The starting design was a 67-residue helical minibinder that laid its second and third helices across the β-strands of its target, a single-stranded DNA-binding protein from Terriglobales. All structures and binding outcomes described here were computed, not measured.

Target sequence: MAKCVNKVILLGNVGKSPEIRNTRSGIVAELSLATNERRPDGHGGWQDHTEWHSLVAFGRAAEIISEYVRIGNPLFIEGKLRTKSWDDTNAGVKRYWTRVVVLNIVLLSSGDRHSSREKYQEEMGDAASPYAYIPDTQITADEIPF

Starting binder sequence: DDEFERILRIFQRFLRYNEGLSEEFAIRLVEAYRDVYRQLNPGQQRQFERFFRRKYRAFRRYMRRLQ

Co-folded model of the target and the binder:
């Protein structure tokens, strides 16, 4: 039974239109999500900083993103970190790319898009995403909410 | 919302006693959901509560079975 947590929680805005790809394993959606913060500037003042998060989604989550998610939309994301690595033969080093795998998404748009997204939100639970099943590491109980 | 805070307190206990997380980690995770909620407008809060109520209902039922 795993005793660790790999959980990412983000509330932010879509940074650019999602990129949608078809692969042998199914549809993949890639998008960026912006979060803003204030940081000390090193001189007694403050500066704004925007962090751009690389998100990837598969299966049902990718379909929902493809159909409903657009640049600027506010989103709540629940996901996990996943790091891809490969050998860069020309440079003689190993390279890494860490992205947030979307496990749950809440579409937070105000106003006029409720009809289609209400169906999505009613259907989406932790178990609804086909790629999001992490059988052993986050949760071992039958109905663990993450 | 008083109901959302109640759900978060129960969830914190669930994390500690059923998932074996330290109290510190459970508190921090719960605080992250609270921070999200506080930044939402009332309409968005209802959307978020519906999402979290699905999770709450599952673990709350589980907690009752363990009493």
């Amino acid at each position: 039974m795993a005793k660790c947590v790999n959980k990412v929680i983000l509330l932010g805005n879509v940074g650019k239109s999602p990129e949608i790809r078809n692969t042998r394993s199914g549809i993949v959606a890639e998008l960026s999500l912006a979060t803003n913060e204030r940081r000390p500037d090193g001189h007694g003042g403050w500066q704004d900083h925007t962090e751009w998060h690389s998100l990837v989604a598969f299966g049902r989550a990718a379909e929902i993103i493809s159909e409903y998610v657009r640049i600027g939309n506010p989103l709540f994301i629940e996901g996990k970190l996943r790091t891809k690595s490969w050998d860069d033969t020309n440079a003689g080093v190993k390279r890494y790319w860490t992205r947030v795998v979307v496990l749950n998404i809440v579409l937070l748009s105000s106003g006029d898009r409720h009809s289609s997204r209400e169906k999505y939100q009613e259907e989406m639970g932790d178990a609804a995403s086909p790629y999001a099943y992490i059988p052993d590491t986050q949760i071992t109980a039958d109905e663990i909410p993450f | 919302d008083d109901e959302f805070e109640r759900i978060l307190r129960i969830f914190q206990r669930f994390l500690r006693y059923n998932e074996g997380l330290s109290e510190e980690f459970a508190i921090r995770l719960v605080e992250a959901y609270r921070d999200v909620y506080r930044q939402l407008n009332p309409g968005q809060q209802r959307q978020f509560e519906r999402f979290f109520r699905r999770k709450y209902r599952a673990f709350r039922r589980y907690m009752r079975r363990l009493q």

The binder's Tyr33, Val36, Leu40, Phe48 and Phe51 covered a hydrophobic patch formed by target Ile9, Leu11, Phe76, Val106 and Leu108. Beside it, target Glu78 accepted a hydrogen bond from Tyr33 and formed a salt bridge with binder Lys55. Each mutant altered the best binder so far, called the baseline.

## Mutant 1: K55N

K55N was predicted to weaken binding. Lys55, on helix 3, had paired with target Glu78, and with asparagine the binder could not be placed reliably. The shorter, neutral amide probably could not replace that salt bridge.

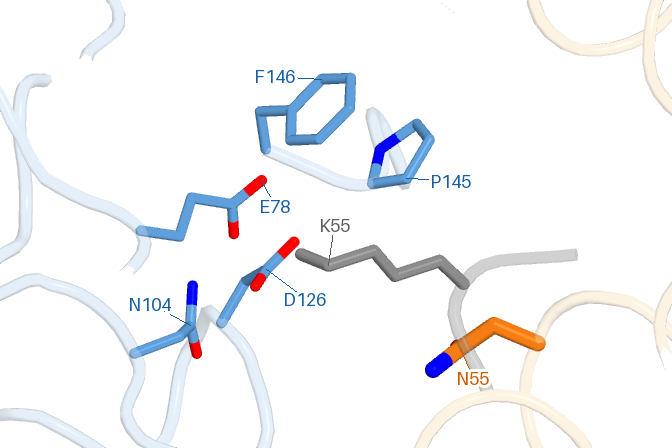
K55N is overlaid on the earlier pose, with the old side chain gray, the new one orange, and target residues including Glu78 and Asn104 blue. These views use one predicted model apiece and draw its polar contacts as dashes; only those that persist from model to model count as bonds in the text.

## Mutant 2: L40Y

L40Y was inferior by the score. Leu40, in the loop before helix 3, had rested against target Leu11 and Leu108. The mutant had no dependable binding mode, perhaps because a bulky ring fitted poorly against those leucines.

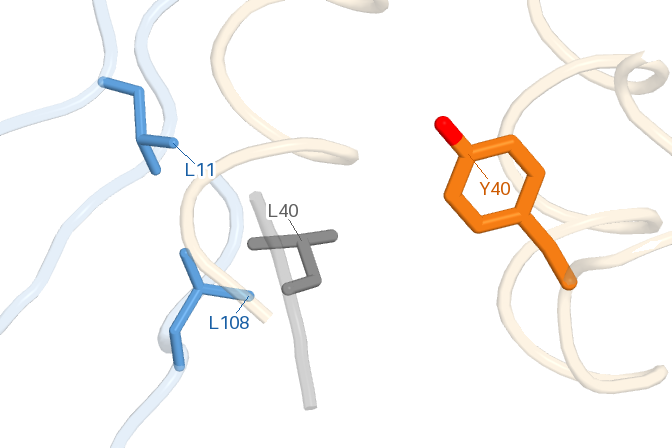
L40Y is overlaid on the earlier pose beside target Leu11 and Leu108.

## Mutant 3: R61K

R61K left the score about level and was not kept. Neither side chain at this helix 3 position held a steady target contact, although the binder shifted and its Tyr33 gained packing against target Glu78.

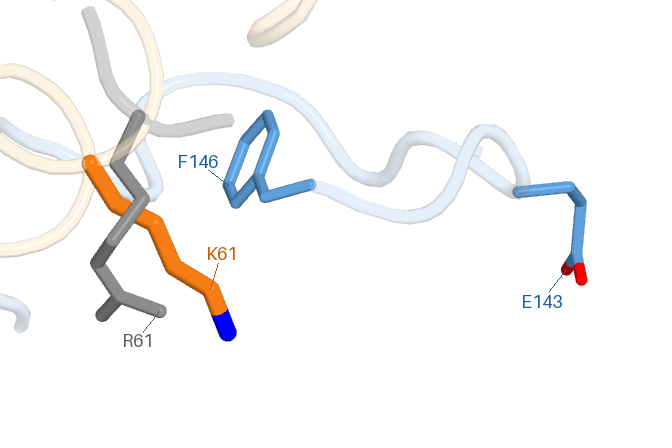
R61K is shown with target Glu143 and Phe146.

## Mutant 4: L40K

L40K was expected to hurt. Where leucine had met target Leu11 and Leu108, lysine gave no convincing complex. Together with L40Y, this suggested that the site preferred a moderately sized, nonpolar side chain.

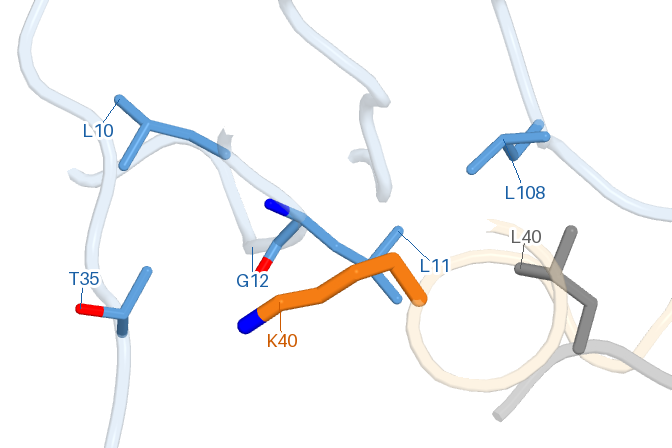
L40K is overlaid on the earlier pose near target Leu11, Thr35 and Leu108.

## Mutant 5: V36L

Predicted binding weakened with V36L. Val36, on helix 2, had nestled against target Leu11 and Phe76, whereas the mutant's placement was uncertain. Both residues are hydrophobic, so leucine's extra length or different branching was the likely problem.

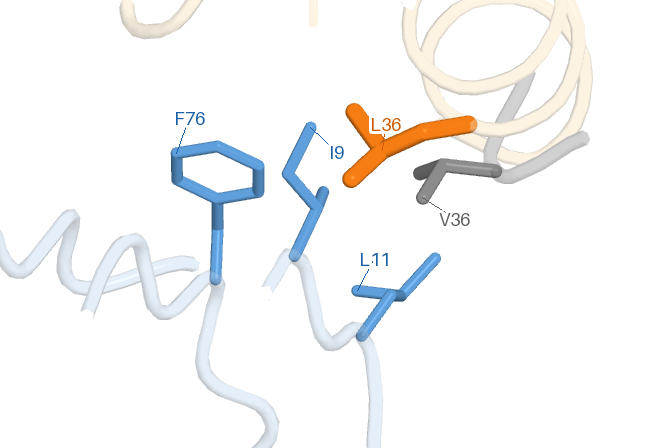
V36L is shown with target Ile9, Leu11 and Phe76.

## Mutant 6: F14Y

F14Y made little difference to the score, and the baseline stood. Phe14, on helix 1, had only grazed target Pro145, and tyrosine found no steady partner. The binder shifted and its Glu19 gained a salt bridge to target Lys3, without evident benefit.

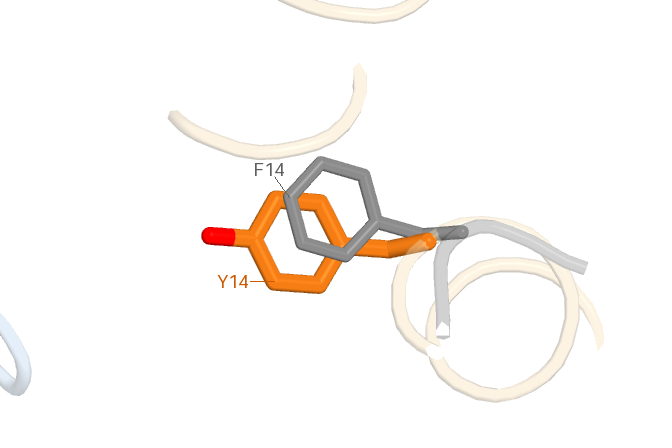
F14Y is shown with the old binder overlaid on the new pose and no target residue near enough to draw.

## Mutant 7: K55L

K55L scored as inferior to the baseline. With the salt bridge to target Glu78 no longer possible, the binder lacked a well-defined position. Neither a polar nor a hydrophobic neutral residue had replaced lysine, which pointed to a need for its charge.

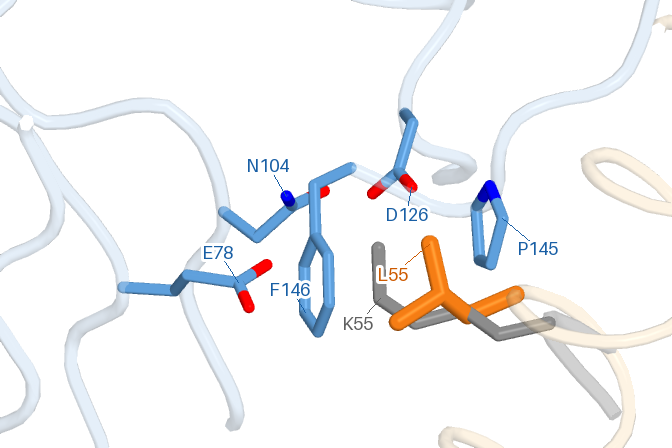
K55L is overlaid on the earlier pose near target Glu78 and Asn104.

## Mutant 8: L21Y

L21Y was predicted to strengthen binding and became the baseline. In the loop after helix 1, leucine had touched target Val5, whereas tyrosine lay against target Lys3 and Phe146. The binder shifted, and its Gln44 lost a hydrogen bond to the backbone of target Leu108. The broad ring, suited to packing against both a lysine's carbon chain and another ring, plausibly outweighed that loss.

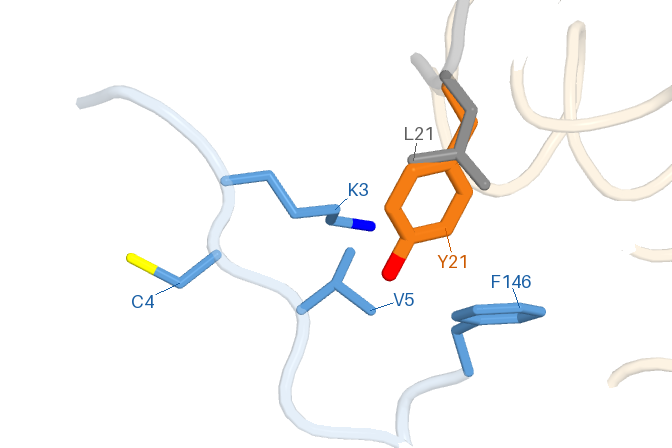
L21Y is shown with target Lys3, Val5 and Phe146, the old binder overlaid on the new pose.

## Mutant 9: K55W

K55W was expected to hurt badly. Lys55 had maintained its salt bridge to target Glu78 despite the like charge of nearby target Lys7. Tryptophan yielded no reliable complex, possibly because it added crowding to the loss of charge.

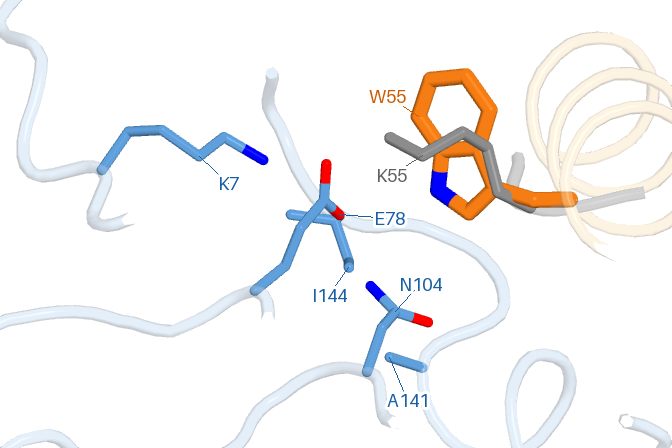
K55W is overlaid on the earlier pose near target Lys7, Glu78 and Asn104.

## Mutant 10: Y21F

Y21F was comparable by the score, so tyrosine stayed. Phenylalanine kept the contacts with target Lys3 and Phe146 and added Val5, while binder Arg54 paired with target Glu122 in a shifted pose. The ring therefore seemed to matter more than its hydroxyl.

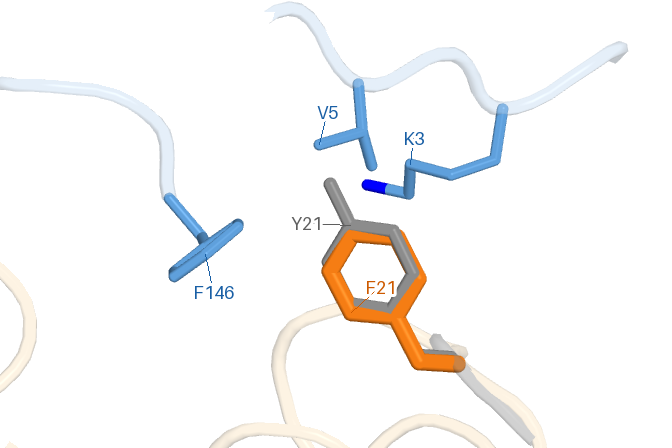
Y21F is shown with target Lys3, Val5 and Phe146, the old binder overlaid on the new pose.

## Mutant 11: E19L/Q47I

E19L/Q47I was superior by the score, and both mutations were carried forward. On helix 1, Glu19 had made a backbone hydrogen bond to target Lys3, whereas Leu19 packed against target Phe146. On helix 3, Gln47 had bonded to the backbone of target Leu107 and touched Leu108, whereas Ile47 met target Ser110 and Tyr131. Added nonpolar packing may have helped, but the pose also moved, and neither mutation could be credited alone.

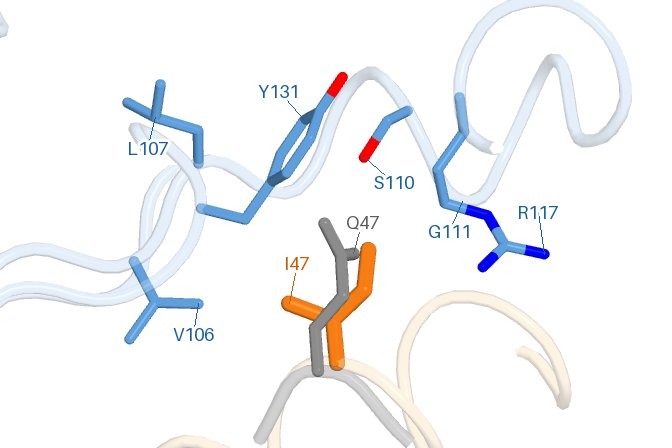
Q47I is shown with target Leu107, Ser110 and Tyr131, the old binder overlaid on the new pose.

## Mutant 12: F11R/F51I

F11R/F51I was predicted to weaken binding. On helix 1, Arg11 retained phenylalanine's contact with target Phe146, bonded to its backbone and reached target Ile144. On helix 3, Ile51 kept target Val106 and gained Ala132 but lost Phe76 and Asn104. The shifted binder gained further helix 1 contacts with the target's tail, while its Leu29 left target Lys7. Losing the ring at position 51 may have been costly, although the two mutations were not separated.

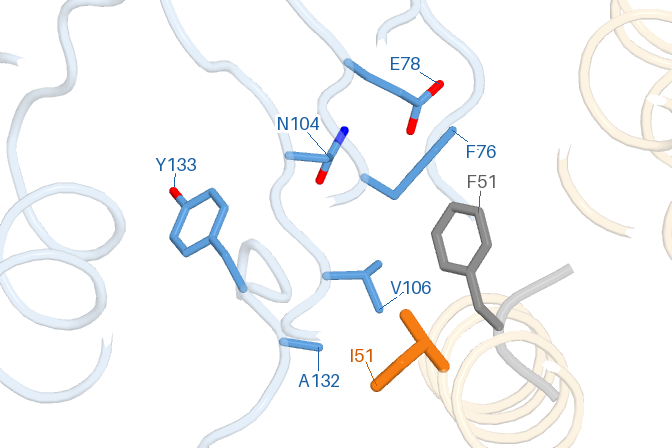
F51I is shown with target Phe76, Asn104, Val106 and Ala132.

## Mutant 13: F51Y

F51Y was expected to help and joined the baseline. Tyrosine preserved the packing against target Phe76, Asn104 and Val106, reached Ile134 and hydrogen-bonded to Glu78. Its hydroxyl apparently gave that carboxylate another partner without sacrificing the ring's fit.

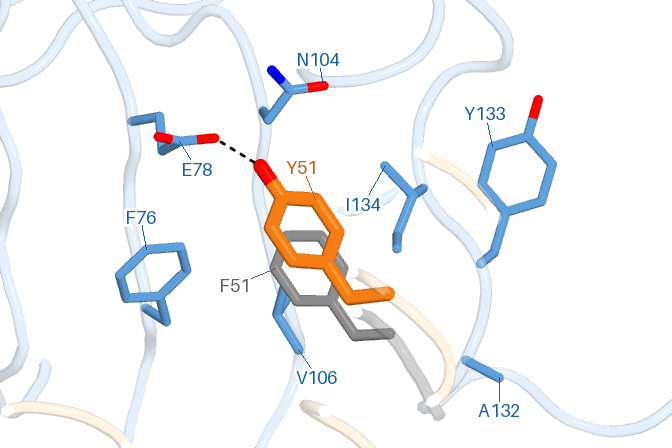
F51Y is shown with target Phe76, Glu78, Asn104, Val106 and Ile134.

## Mutant 14: L29I

By the score, L29I was far inferior. Leu29, on helix 2, had lain against target Lys7. Isoleucine instead contacted target Phe146, which binder Tyr33 now also touched. Branching nearer the backbone may have spoiled the fit, but the contacts did not explain so large a drop.

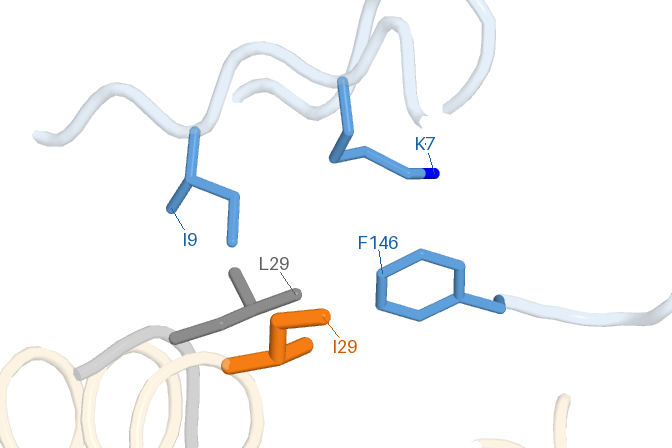
L29I is shown with target Lys7, Ile9 and Phe146.

## Mutant 15: F48Y

Predicted binding was essentially unchanged by F48Y, which was not retained. Either ring on helix 3 packed against target Phe76. Some packing appeared elsewhere, but unlike the hydroxyl at position 51, this one found no hydrogen-bond partner on the target.

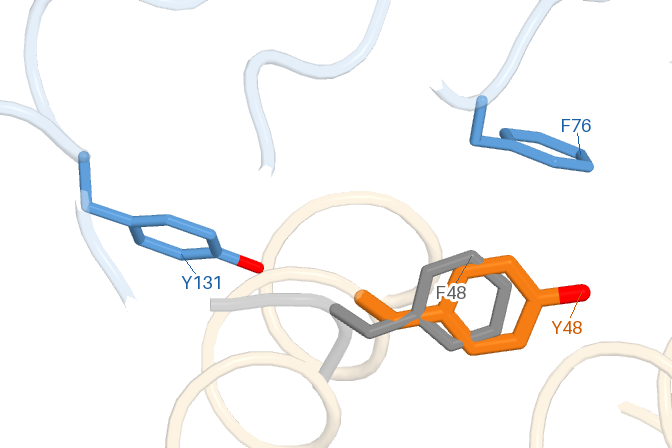
F48Y is shown with target Phe76 and Tyr131.

## Mutant 16: Y21R

Y21R was predicted to weaken binding greatly. In this baseline, Tyr21 packed against target Lys3 and Val5 and bonded to the backbone of Cys4. Arginine left the binding mode unresolved, plausibly because it removed the ring and brought positive charge toward Lys3.

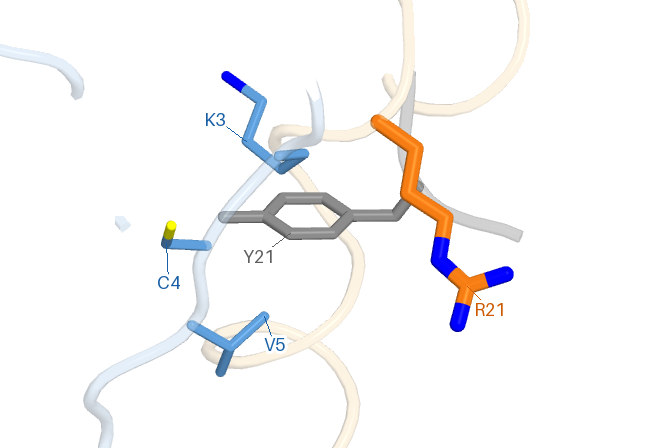
Y21R is overlaid on the earlier pose beside target Lys3, Cys4 and Val5.

## Mutant 17: E49L

E49L was expected neither to help nor to hurt, and was dropped. This helix 3 position made no lasting target contact as glutamate or as leucine, which probably explained its tolerance.

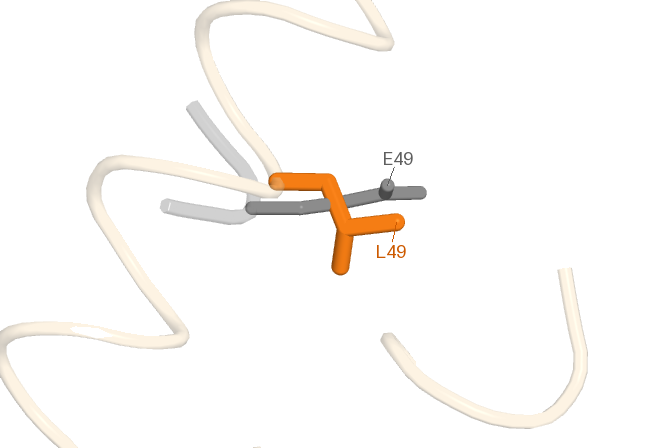
E49L is shown with no target residue near enough to draw.

## Mutant 18: R57E

R57E scored much like the baseline and was not adopted. Neither residue on helix 3 engaged the target steadily, so reversing the charge seemed unimportant. Elsewhere, binder Ile47 gained contact with target Leu108, while binder Tyr51 lost target Ile134.

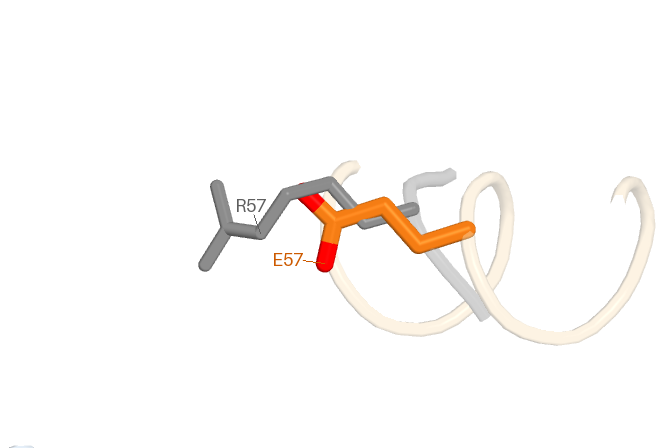
R57E is shown with no target residue within drawing range.

## Mutant 19: M63A

M63A had little predicted effect, leaving the baseline in place. Neither methionine nor alanine at this helix 3 position consistently touched the target.

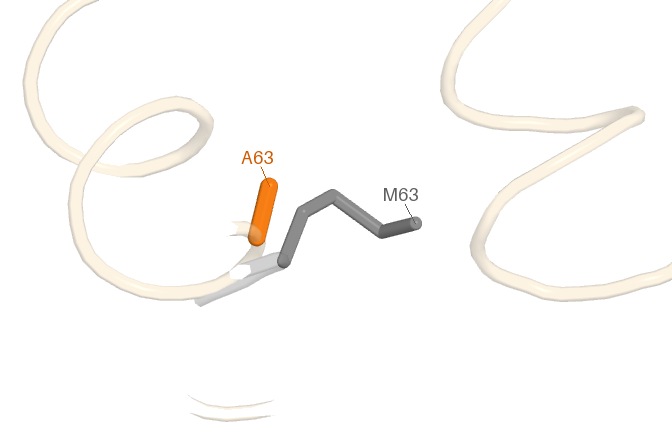
M63A is shown without target residues, none being close enough.

## The final design

The best design was mutant 13, which carried E19L/L21Y/Q47I/F51Y. It was far superior to the start by the score, and its interface was predicted with confidence.

Final binder sequence: DDEFERILRIFQRFLRYNLGYSEEFAIRLVEAYRDVYRQLNPGQQRIFERYFRRKYRAFRRYMRRLQ

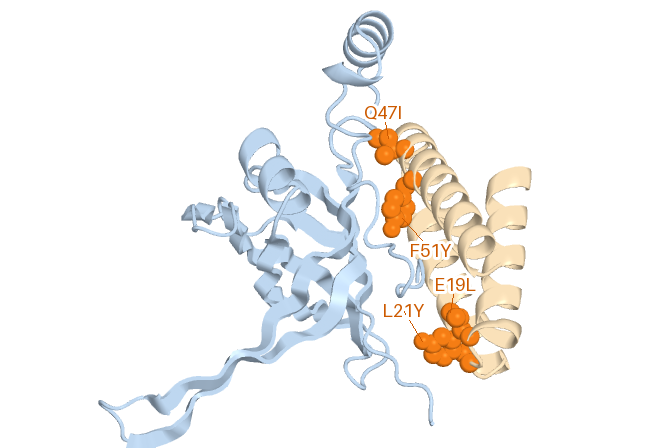
The final complex is shown with the target pale blue, the binder pale orange, and side chains that differ from the start as orange spheres.

The predictions favored a binder that covered the target's hydrophobic strands and supplied polar partners to Glu78. Binder Tyr33, Phe48 and Tyr51 gathered around target Phe76, with both tyrosines bonding to Glu78 and Lys55 providing the opposite charge. Closely fitting aliphatic residues completed this face: Leu29 against target Lys7, Val36 against Phe76 and Leu40 against Leu11.

Toward the edges, the predictions favored an aromatic ring at binder position 21, beside target Lys3 and Val5. Binder Phe11, Phe14, Leu15, Leu19, Phe59 and Tyr62 offered hydrophobic surface to the target's C-terminal tail, although tail contacts varied between models. Leu19 and Ile47 were supported only as a pair, and Ile47 held no steady contact in the final model.

The changes to avoid, by these predictions, were removing the positive charge at position 55, placing arginine at 21, placing lysine or tyrosine at 40, and even the seemingly conservative L29I and V36L. Positions 49, 57, 61 and 63 tolerated the mutations tried but offered no predicted gain.